The target is a Hedgehog/Intein (Hint) domain-containing protein from Hymenobacter, possibly just one domain of it.

Target sequence: MKHPTRFRQWHKHGTKGQMISDLKVGDTIATANGQQAVTLPDLKSTAFKQVHCLMLASGTQDMTGQEIYETDVVQVFWQPGATGPSYFAYVFFDPARGFVLRNAQDVPLAAVPYKRIWANFYAEPHWRRQFEHHARFIEDHWA

Starting minibinder sequence: SILDQLPPELQELLKDVPPEKARQMAQPALNAMEWERRQAELGGGSPEEQEAAAQKMAAEVYEFFKKVLAQ

This is the structural model for those sequences.
Amino acid sequence: MKHPTRFRQWHKHGTKGQMISDLKVGDTIATANGQQAVTLPDLKSTAFKQVHCLMLASGTQDMTGQEIYETDVVQVFWQPGATGPSYFAYVFFDPARGFVLRNAQDVPLAAVPYKRIWANFYAEPHWRRQFEHHARFIEDHWA
Amino acid sequence: SILDQLPPELQELLKDVPPEKARQMAQPALNAMEWERRQAELGGGSPEEQEAAAQKMAAEVYEFFKKVLAQ
Repeated sequence: MKHPTRFRQWHKHGTKGQMISDLKVGDTIATANGQQAVTLPDLKSTAFKQVHCLMLASGTQDMTGQEIYETDVVQVFWQPGATGPSYFAYVFFDPARGFVLRNAQDVPLAAVPYKRIWANFYAEPHWRRQFEHHARFIEDHWA
Repeated sequence: SILDQLPPELQELLKDVPPEKARQMAQPALNAMEWERRQAELGGGSPEEQEAAAQKMAAEVYEFFKKVLAQ
């Protein structure tokens, strides 16, 4: 059985934007030059995803049952519930390792049982700023 | 090793933990400490204040790990 790669797009309207969900390989997206069908190689291209604000679906749900996407900011807990020690990390797709929660160290996304989506880099850009000064963020996203 | 990046108290607490489990515990601990350093930095904190924030988180992690390892 095939599992088509799923993604979503942040579509900007000036200073506002809209999350366009439930997209899959072969679907069209709006671009500056009109409509464009998205191919699997497009979704493997970091540059293409950044230009068009595309986010891969991870296939992993947070503790509330919501699916986690690339560029989400996720709060990680050591125990069930929303109390006790926690930290924030962002979701990064590493071609060699798959989806990871990235901060000072990478932790495989699927290995973390207690987590919740907190924000997204596109919808809440001030959350991206909290990570922009990490050496790994600069190396991986803005080189 | 990644364990060498932890404060001495956490290194001591994990010294008898099997290496793979110790690494799995160290990764999120370092992330939590780094998060606290970053929040202090964004709040205008000096390098000393950033490290103090990280050490406060390390103490919270220490107490949590003690409970986990006592089981």

Every structure and outcome here comes from computer prediction, and none has been measured in an experiment.

The first variant makes the edit Gln27Glu in the binder's second helix, where the glutamine rests against Gln105 on a strand of the target. It is predicted to associate with the target more readily than the starting design. Glu27 keeps the Gln105 contact, and farther along the helix the binder's Glu34 gains a hydrogen bond to the target's His133. Glutamate adds a charge with little change in shape, so the benefit may be electrostatic or indirect. This variant becomes the template.

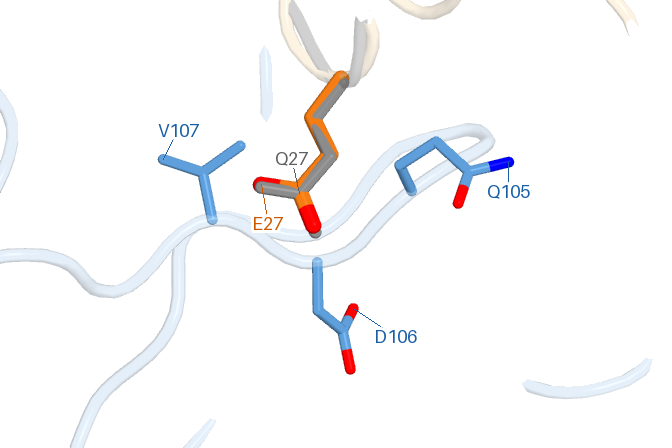
Gln27Glu beside the target's Gln105, Asp106 and Val107, with the old side chain in gray, the new one in orange and target residues in blue. Throughout, dashed lines are the polar contacts of just the one model drawn; a bond that most other predictions lack is treated as absent in the text.

Next is Arg38Pro, later in the same helix. The arginine hydrogen-bonds to the backbone of the target's Arg129 and Gln130 and lies against His133. The predicted verdict is a severely impaired binder, with no reliable placement on the target. Proline cannot donate those hydrogen bonds, and it also tends to break helices, so either effect could be responsible.

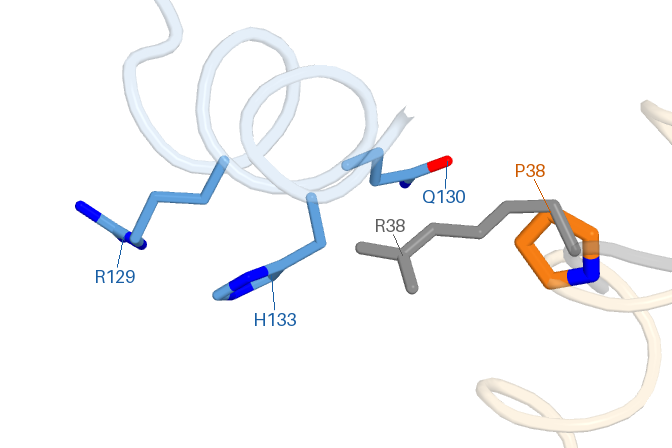
Arg38Pro with the target's Arg129, Gln130 and His133.

Glu27Met comes paired with Met57Asn. The binder's Glu27 touches the target's Gln105, while Met57, in the third helix, grazes the target's Pro85 and Ser86. If you make both edits, predicted binding goes down. Met27 still meets Gln105, but Asn57 has no lasting contact with the target. The cost could come from losing the charge at 27, losing a greasy side chain at 57, or both. The template keeps Glu27 and Met57.

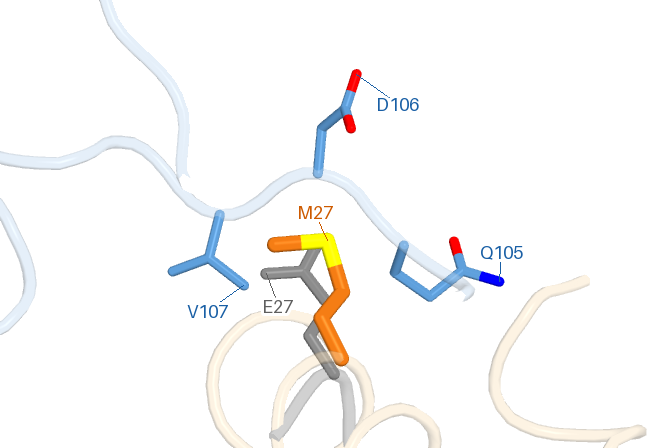
Glu27Met with the target's Gln105, Asp106 and Val107.

Another pair combines Gln5Glu and Trp35Phe. Gln5, in a loop near the binder's start, only brushes the target's Gln105. Trp35, in the second helix, nestles among the target's Tyr87, Phe88, Trp127, Gln130 and Phe131. Computed affinity falls sharply, and the complex no longer has a dependable arrangement. A smaller ring may underfill this aromatic patch, which makes Trp35Phe the likelier culprit, though the pair leaves that unproven.

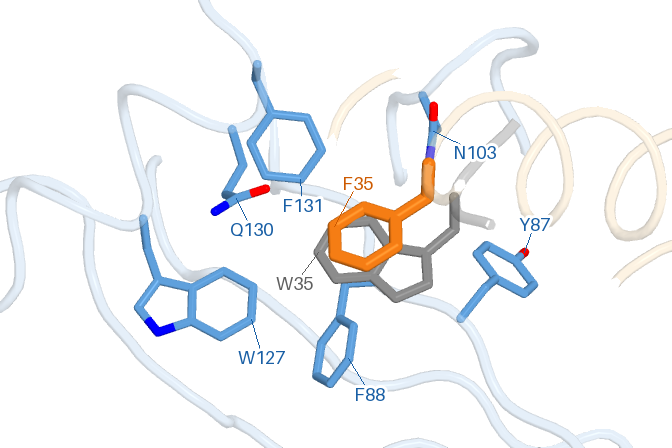
Trp35Phe among the target's Tyr87, Phe88, Asn103, Trp127, Gln130 and Phe131.

Asn31His changes a well-connected residue in the second helix. The asparagine touches the target's Tyr87, Asn103 and Gln105, and hydrogen-bonds to Tyr87 and the backbone of Ala104 and Gln105. Placed in the template, the edit shifts predicted binding very unfavorably, leaving the binder's position uncertain. Histidine can form hydrogen bonds too, but its bulkier ring probably cannot present them where the small amide does.

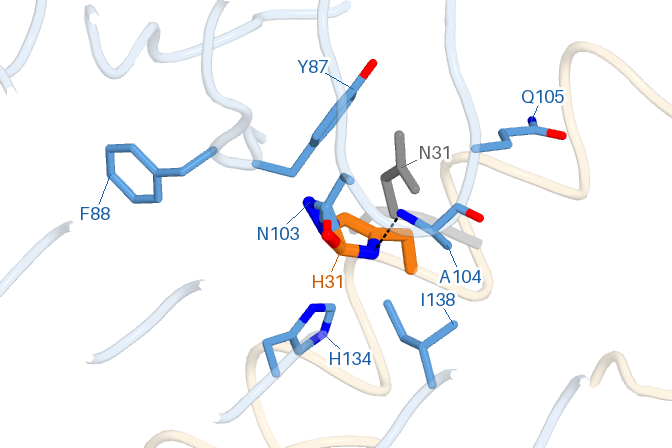
Asn31His with the target's Tyr87, Phe88, Asn103, Ala104, Gln105, His134 and Ile138.

Phe64Tyr adds a hydroxyl to a ring in the third helix that leans on the target's loop residues Trp78 and Gln79. The takeaway is that modelled binding holds about steady. Tyr64 keeps both contacts and adds a hydrogen bond to the Trp78 backbone. That bond may only repay the cost of pulling the polar groups away from water. The template retains phenylalanine.

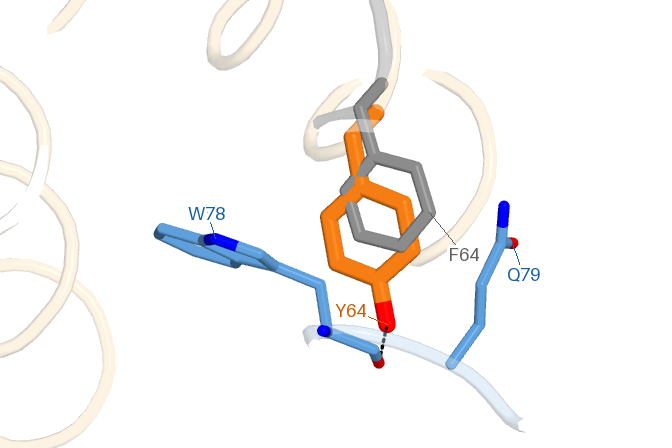
Phe64Tyr beside the target's Trp78 and Gln79.

The next variant carries Gln5Met and Arg38Leu. The binder's Gln5 lightly touches the target's Gln105, and Arg38 reaches His133 and the backbone of Arg129 and Gln130. This variant is expected to associate far less readily than the template, and no trustworthy bound structure emerges. Leucine suits a helix but has no hydrogen-bonding side chain. That suggests arginine's polar tip matters in its own right, although Gln5Met may share the blame.

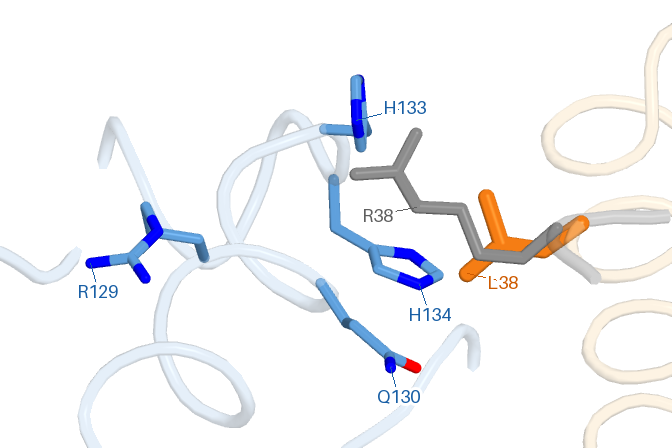
Arg38Leu with the target's Arg129, Gln130, His133 and His134.

Ile2Ser edits the binder's opening loop, where the isoleucine sits against the target's Gln105. The computed verdict is an impaired binder. Ser2 makes only glancing contact with Gln105, and the hydrogen bond from the binder's Glu34 to the target's His133 disappears. Serine is probably too small to cover the surface that isoleucine does, so Ile2 stays.

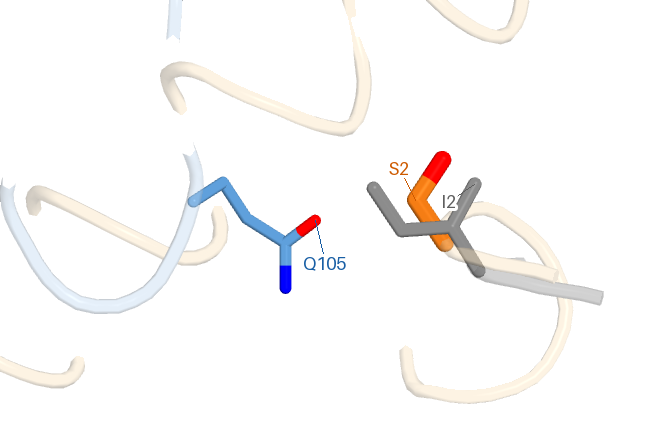
Ile2Ser beside the target's Gln105.

Gln5His changes the nearby loop position on its own, replacing the glutamine that skims the target's Gln105. With this edit, predicted binding goes down. His5 finds no consistent partner on the target. So faint a lost contact hardly explains the result, but the drop is a reminder that the earlier edits at position 5 cannot be assumed harmless.

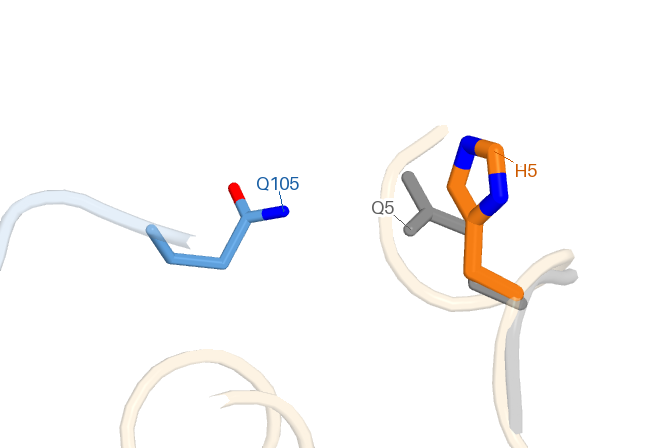
Gln5His near the target's Gln105.

Asn31Gln lengthens the binder's side chain by one carbon while keeping the amide, which in the template bonds to the target's Tyr87 and the backbone of Ala104 and Gln105. Modelled affinity falls steeply, and the binder has no well-defined seat on the target. Since the chemical group is the same, reach is the likely problem. Backbone partners have little freedom to move aside for a longer side chain.

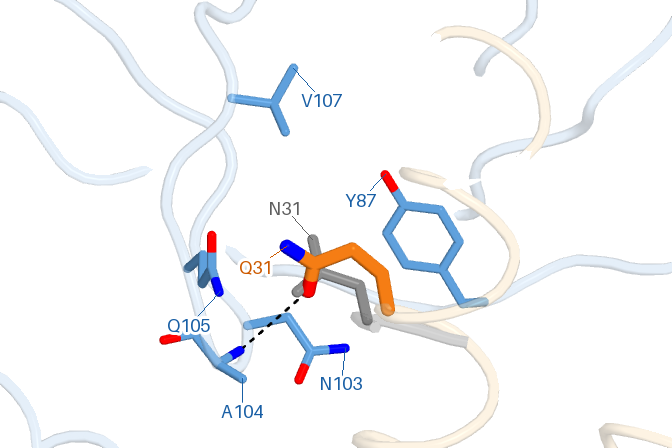
Asn31Gln with the target's Tyr87, Asn103, Ala104, Gln105 and Val107.

Pro28Gln replaces a proline in the second helix that lies against the target's Trp78 and Tyr87. In the template, this edit shifts predicted binding favorably. Gln28 keeps both contacts and adds a hydrogen bond to Tyr87. Elsewhere, the binder's Phe64 picks up the target's Pro85, while the binder's Arg23 comes near the target's Arg97, a potentially repulsive pairing. The new bond and a more regular helix plausibly outweigh that, and this variant becomes the template.

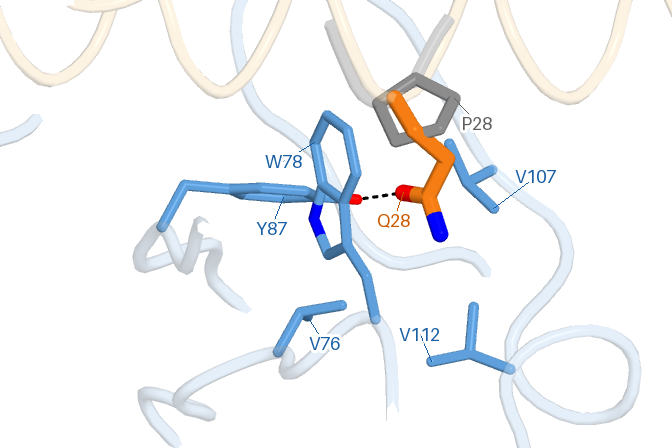
Pro28Gln with the target's Val76, Trp78, Tyr87, Val107 and Val112.

Phe65His swaps one ring for another in the third helix, where the phenylalanine contacts the target's Trp78. Here the prediction is that binding deteriorates badly, with no convincing docked arrangement. Histidine is smaller and much more polar, so it likely makes a poor neighbor for the tryptophan. It could also unsettle the packing of the binder's own helices.

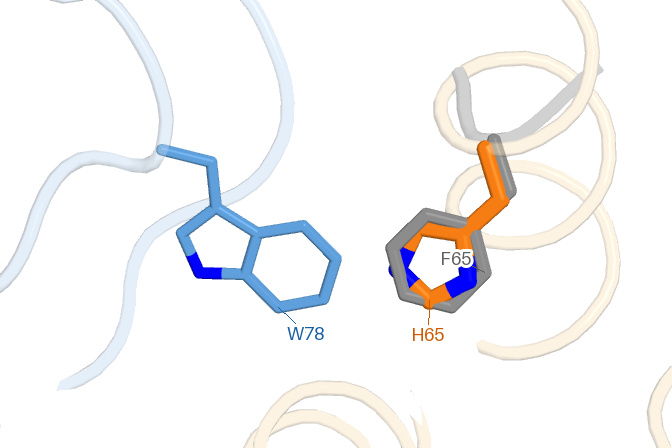
Phe65His near the target's Trp78, with the variant laid onto the template's pose.

Asn31Glu puts an acid in the second helix. In the current template, Asn31 touches the target's Tyr87, Asn103 and Gln105 and still bonds to the backbone of Ala104 and Gln105. The variant is predicted to associate much less readily, and how it would sit is unclear. Glutamate is longer than asparagine and cannot donate a hydrogen bond when charged. Like histidine and glutamine, it probably misfits a site suited to a short amide.

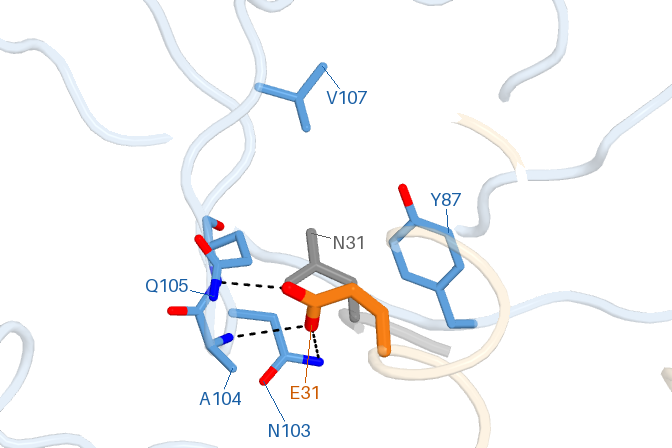
Asn31Glu with the target's Tyr87, Asn103, Ala104, Gln105 and Val107.

Glu41Lys reverses a charge toward the end of the second helix, where the glutamate just reaches the target's His133. The modelled verdict is a weaker binder. Lys41 makes no persistent contact with the target. A positive charge may be less welcome near His133 and the binder's own Arg38, though the contacts alone do not settle the reason. Glu41 stays.

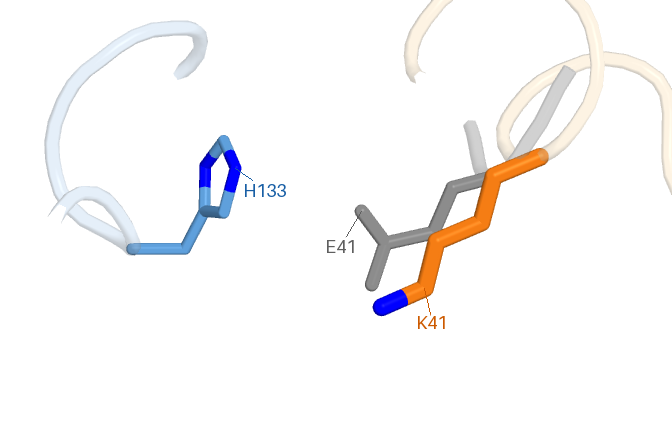
Glu41Lys near the target's His133.

Asn31Gln now returns in the template that carries Gln28. As before, it replaces the asparagine bonded to the backbone of the target's Ala104 and Gln105. Make the edit in this setting and predicted binding goes far down, again without a credible pose. The same result in two templates strengthens the inference that side-chain length matters here.

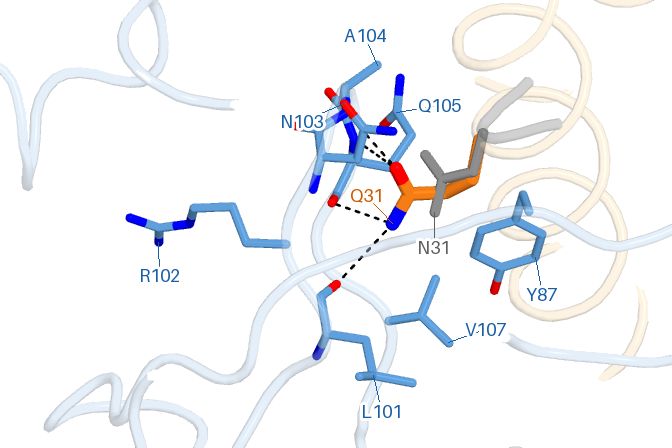
Asn31Gln with the target's Tyr87, Leu101, Arg102, Asn103, Ala104, Gln105 and Val107.

Glu34Ser and Phe64Ala shrink two binder side chains at once. Glu34, in the second helix, rests on the target's Ala104, and Phe64, in the third, covers Trp78, Gln79 and Pro85. Computed affinity rises. Ser34 hydrogen-bonds to the target's Asn103, Ala64 keeps only the Pro85 contact, and the binder's Arg23 is no longer close to the target's Arg97. The new bond or the eased repulsion could explain the gain, and neither edit can be credited alone. Still, a large ring at 64 appears dispensable in this setting. Both edits join the template.

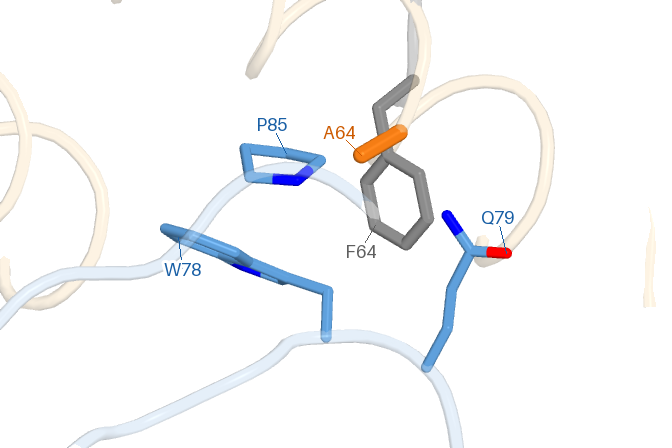
Phe64Ala with the target's Trp78, Gln79 and Pro85.

Gln24Leu arrives with Glu60Ala. Gln24, early in the binder's second helix, has no regular contact with the target, while Glu60 in the third helix lies against the target's Pro85. Together, the edits shift predicted binding favorably. Leu24 now meets the target's Ala111, and Ala60 only grazes Pro85. Leucine may extend the hydrophobic interface, and alanine may help by removing a charge beside a nonpolar ring, but their shares cannot be separated. Both are carried forward.

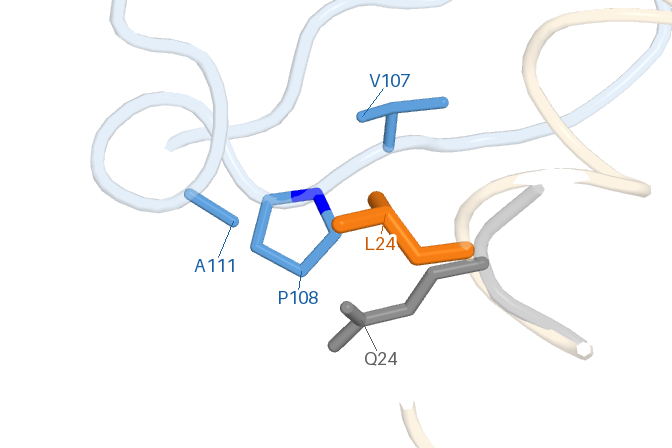
Gln24Leu with the target's Val107, Pro108 and Ala111.

Trp35Lys and Arg38Asn alter neighboring turns of the second helix. Trp35 fills the patch formed by the target's Tyr87, Phe88, Trp127, Gln130 and Phe131. Arg38 bonds to His133 and the backbone of Arg129 and Gln130, and in this template forms a salt bridge with the target's Glu132. The upshot is that predicted binding deteriorates drastically, with no secure binding mode. Lysine brings a charge to an aromatic surface, and asparagine lacks arginine's reach and charge, so either edit might be enough.

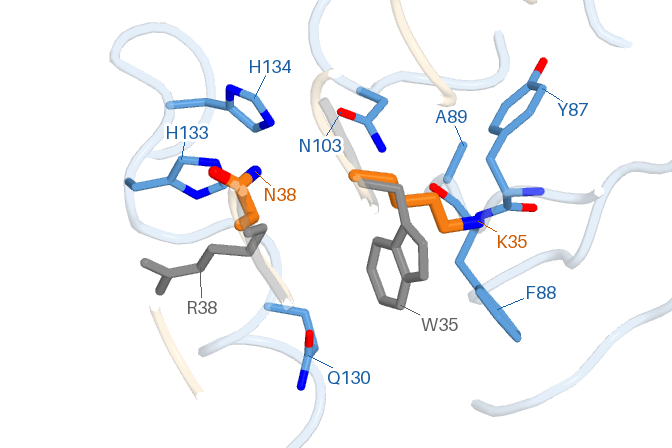
Trp35Lys and Arg38Asn, laid onto the template's pose, with the target's Tyr87, Phe88, Ala89, Asn103, Gln130, His133 and His134.

The best design overall is the template carrying Gln24Leu, Gln27Glu, Pro28Gln, Glu34Ser, Glu60Ala and Phe64Ala. It is predicted to bind far better than the starting design, and its interface is modelled with confidence.

Final sequence: SILDQLPPELQELLKDVPPEKARLMAEQALNAMSWERRQAELGGGSPEEQEAAAQKMAAAVYEAFKKVLAQ

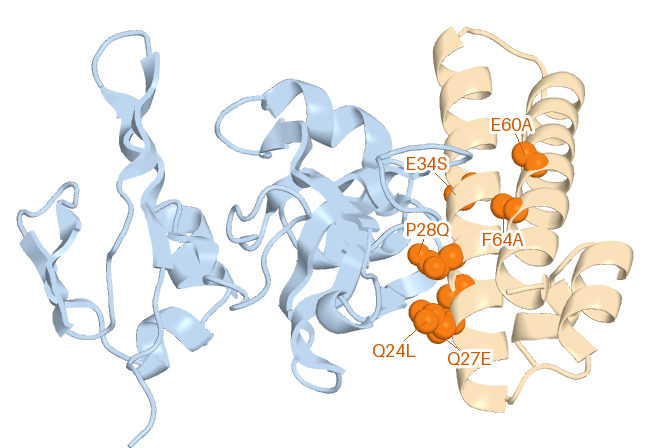
The final complex, with the target in pale blue, the binder in pale orange and side chains that differ from the start as orange spheres.

The predictions favor a binder whose second helix carries the interface through Asn31, Trp35 and Arg38. Position 31 wants a short amide that bonds to the target's Ala104 and Gln105 backbone. Position 35 appears to want a large aromatic against the patch around the target's Phe88 and Trp127, though it was only edited in pairs. Position 38 appears to want a long, positive hydrogen-bond donor for the target's stretch from Arg129 to His133. Supporting these, the binder's Phe65 and Ile2 supply hydrophobic cover for the target's Trp78 and Gln105, respectively.

Around that core, the models favor Gln28 bonding to the target's Tyr87, and Glu27, which in the final design forms a salt bridge with the target's Arg97. They also favor serine at 34 together with alanine at 64, and leucine at 24 together with alanine at 60. They argue against larger side chains at 31, replacing Trp35 or Arg38, histidine at 5 or 65, serine at 2 and lysine at 41.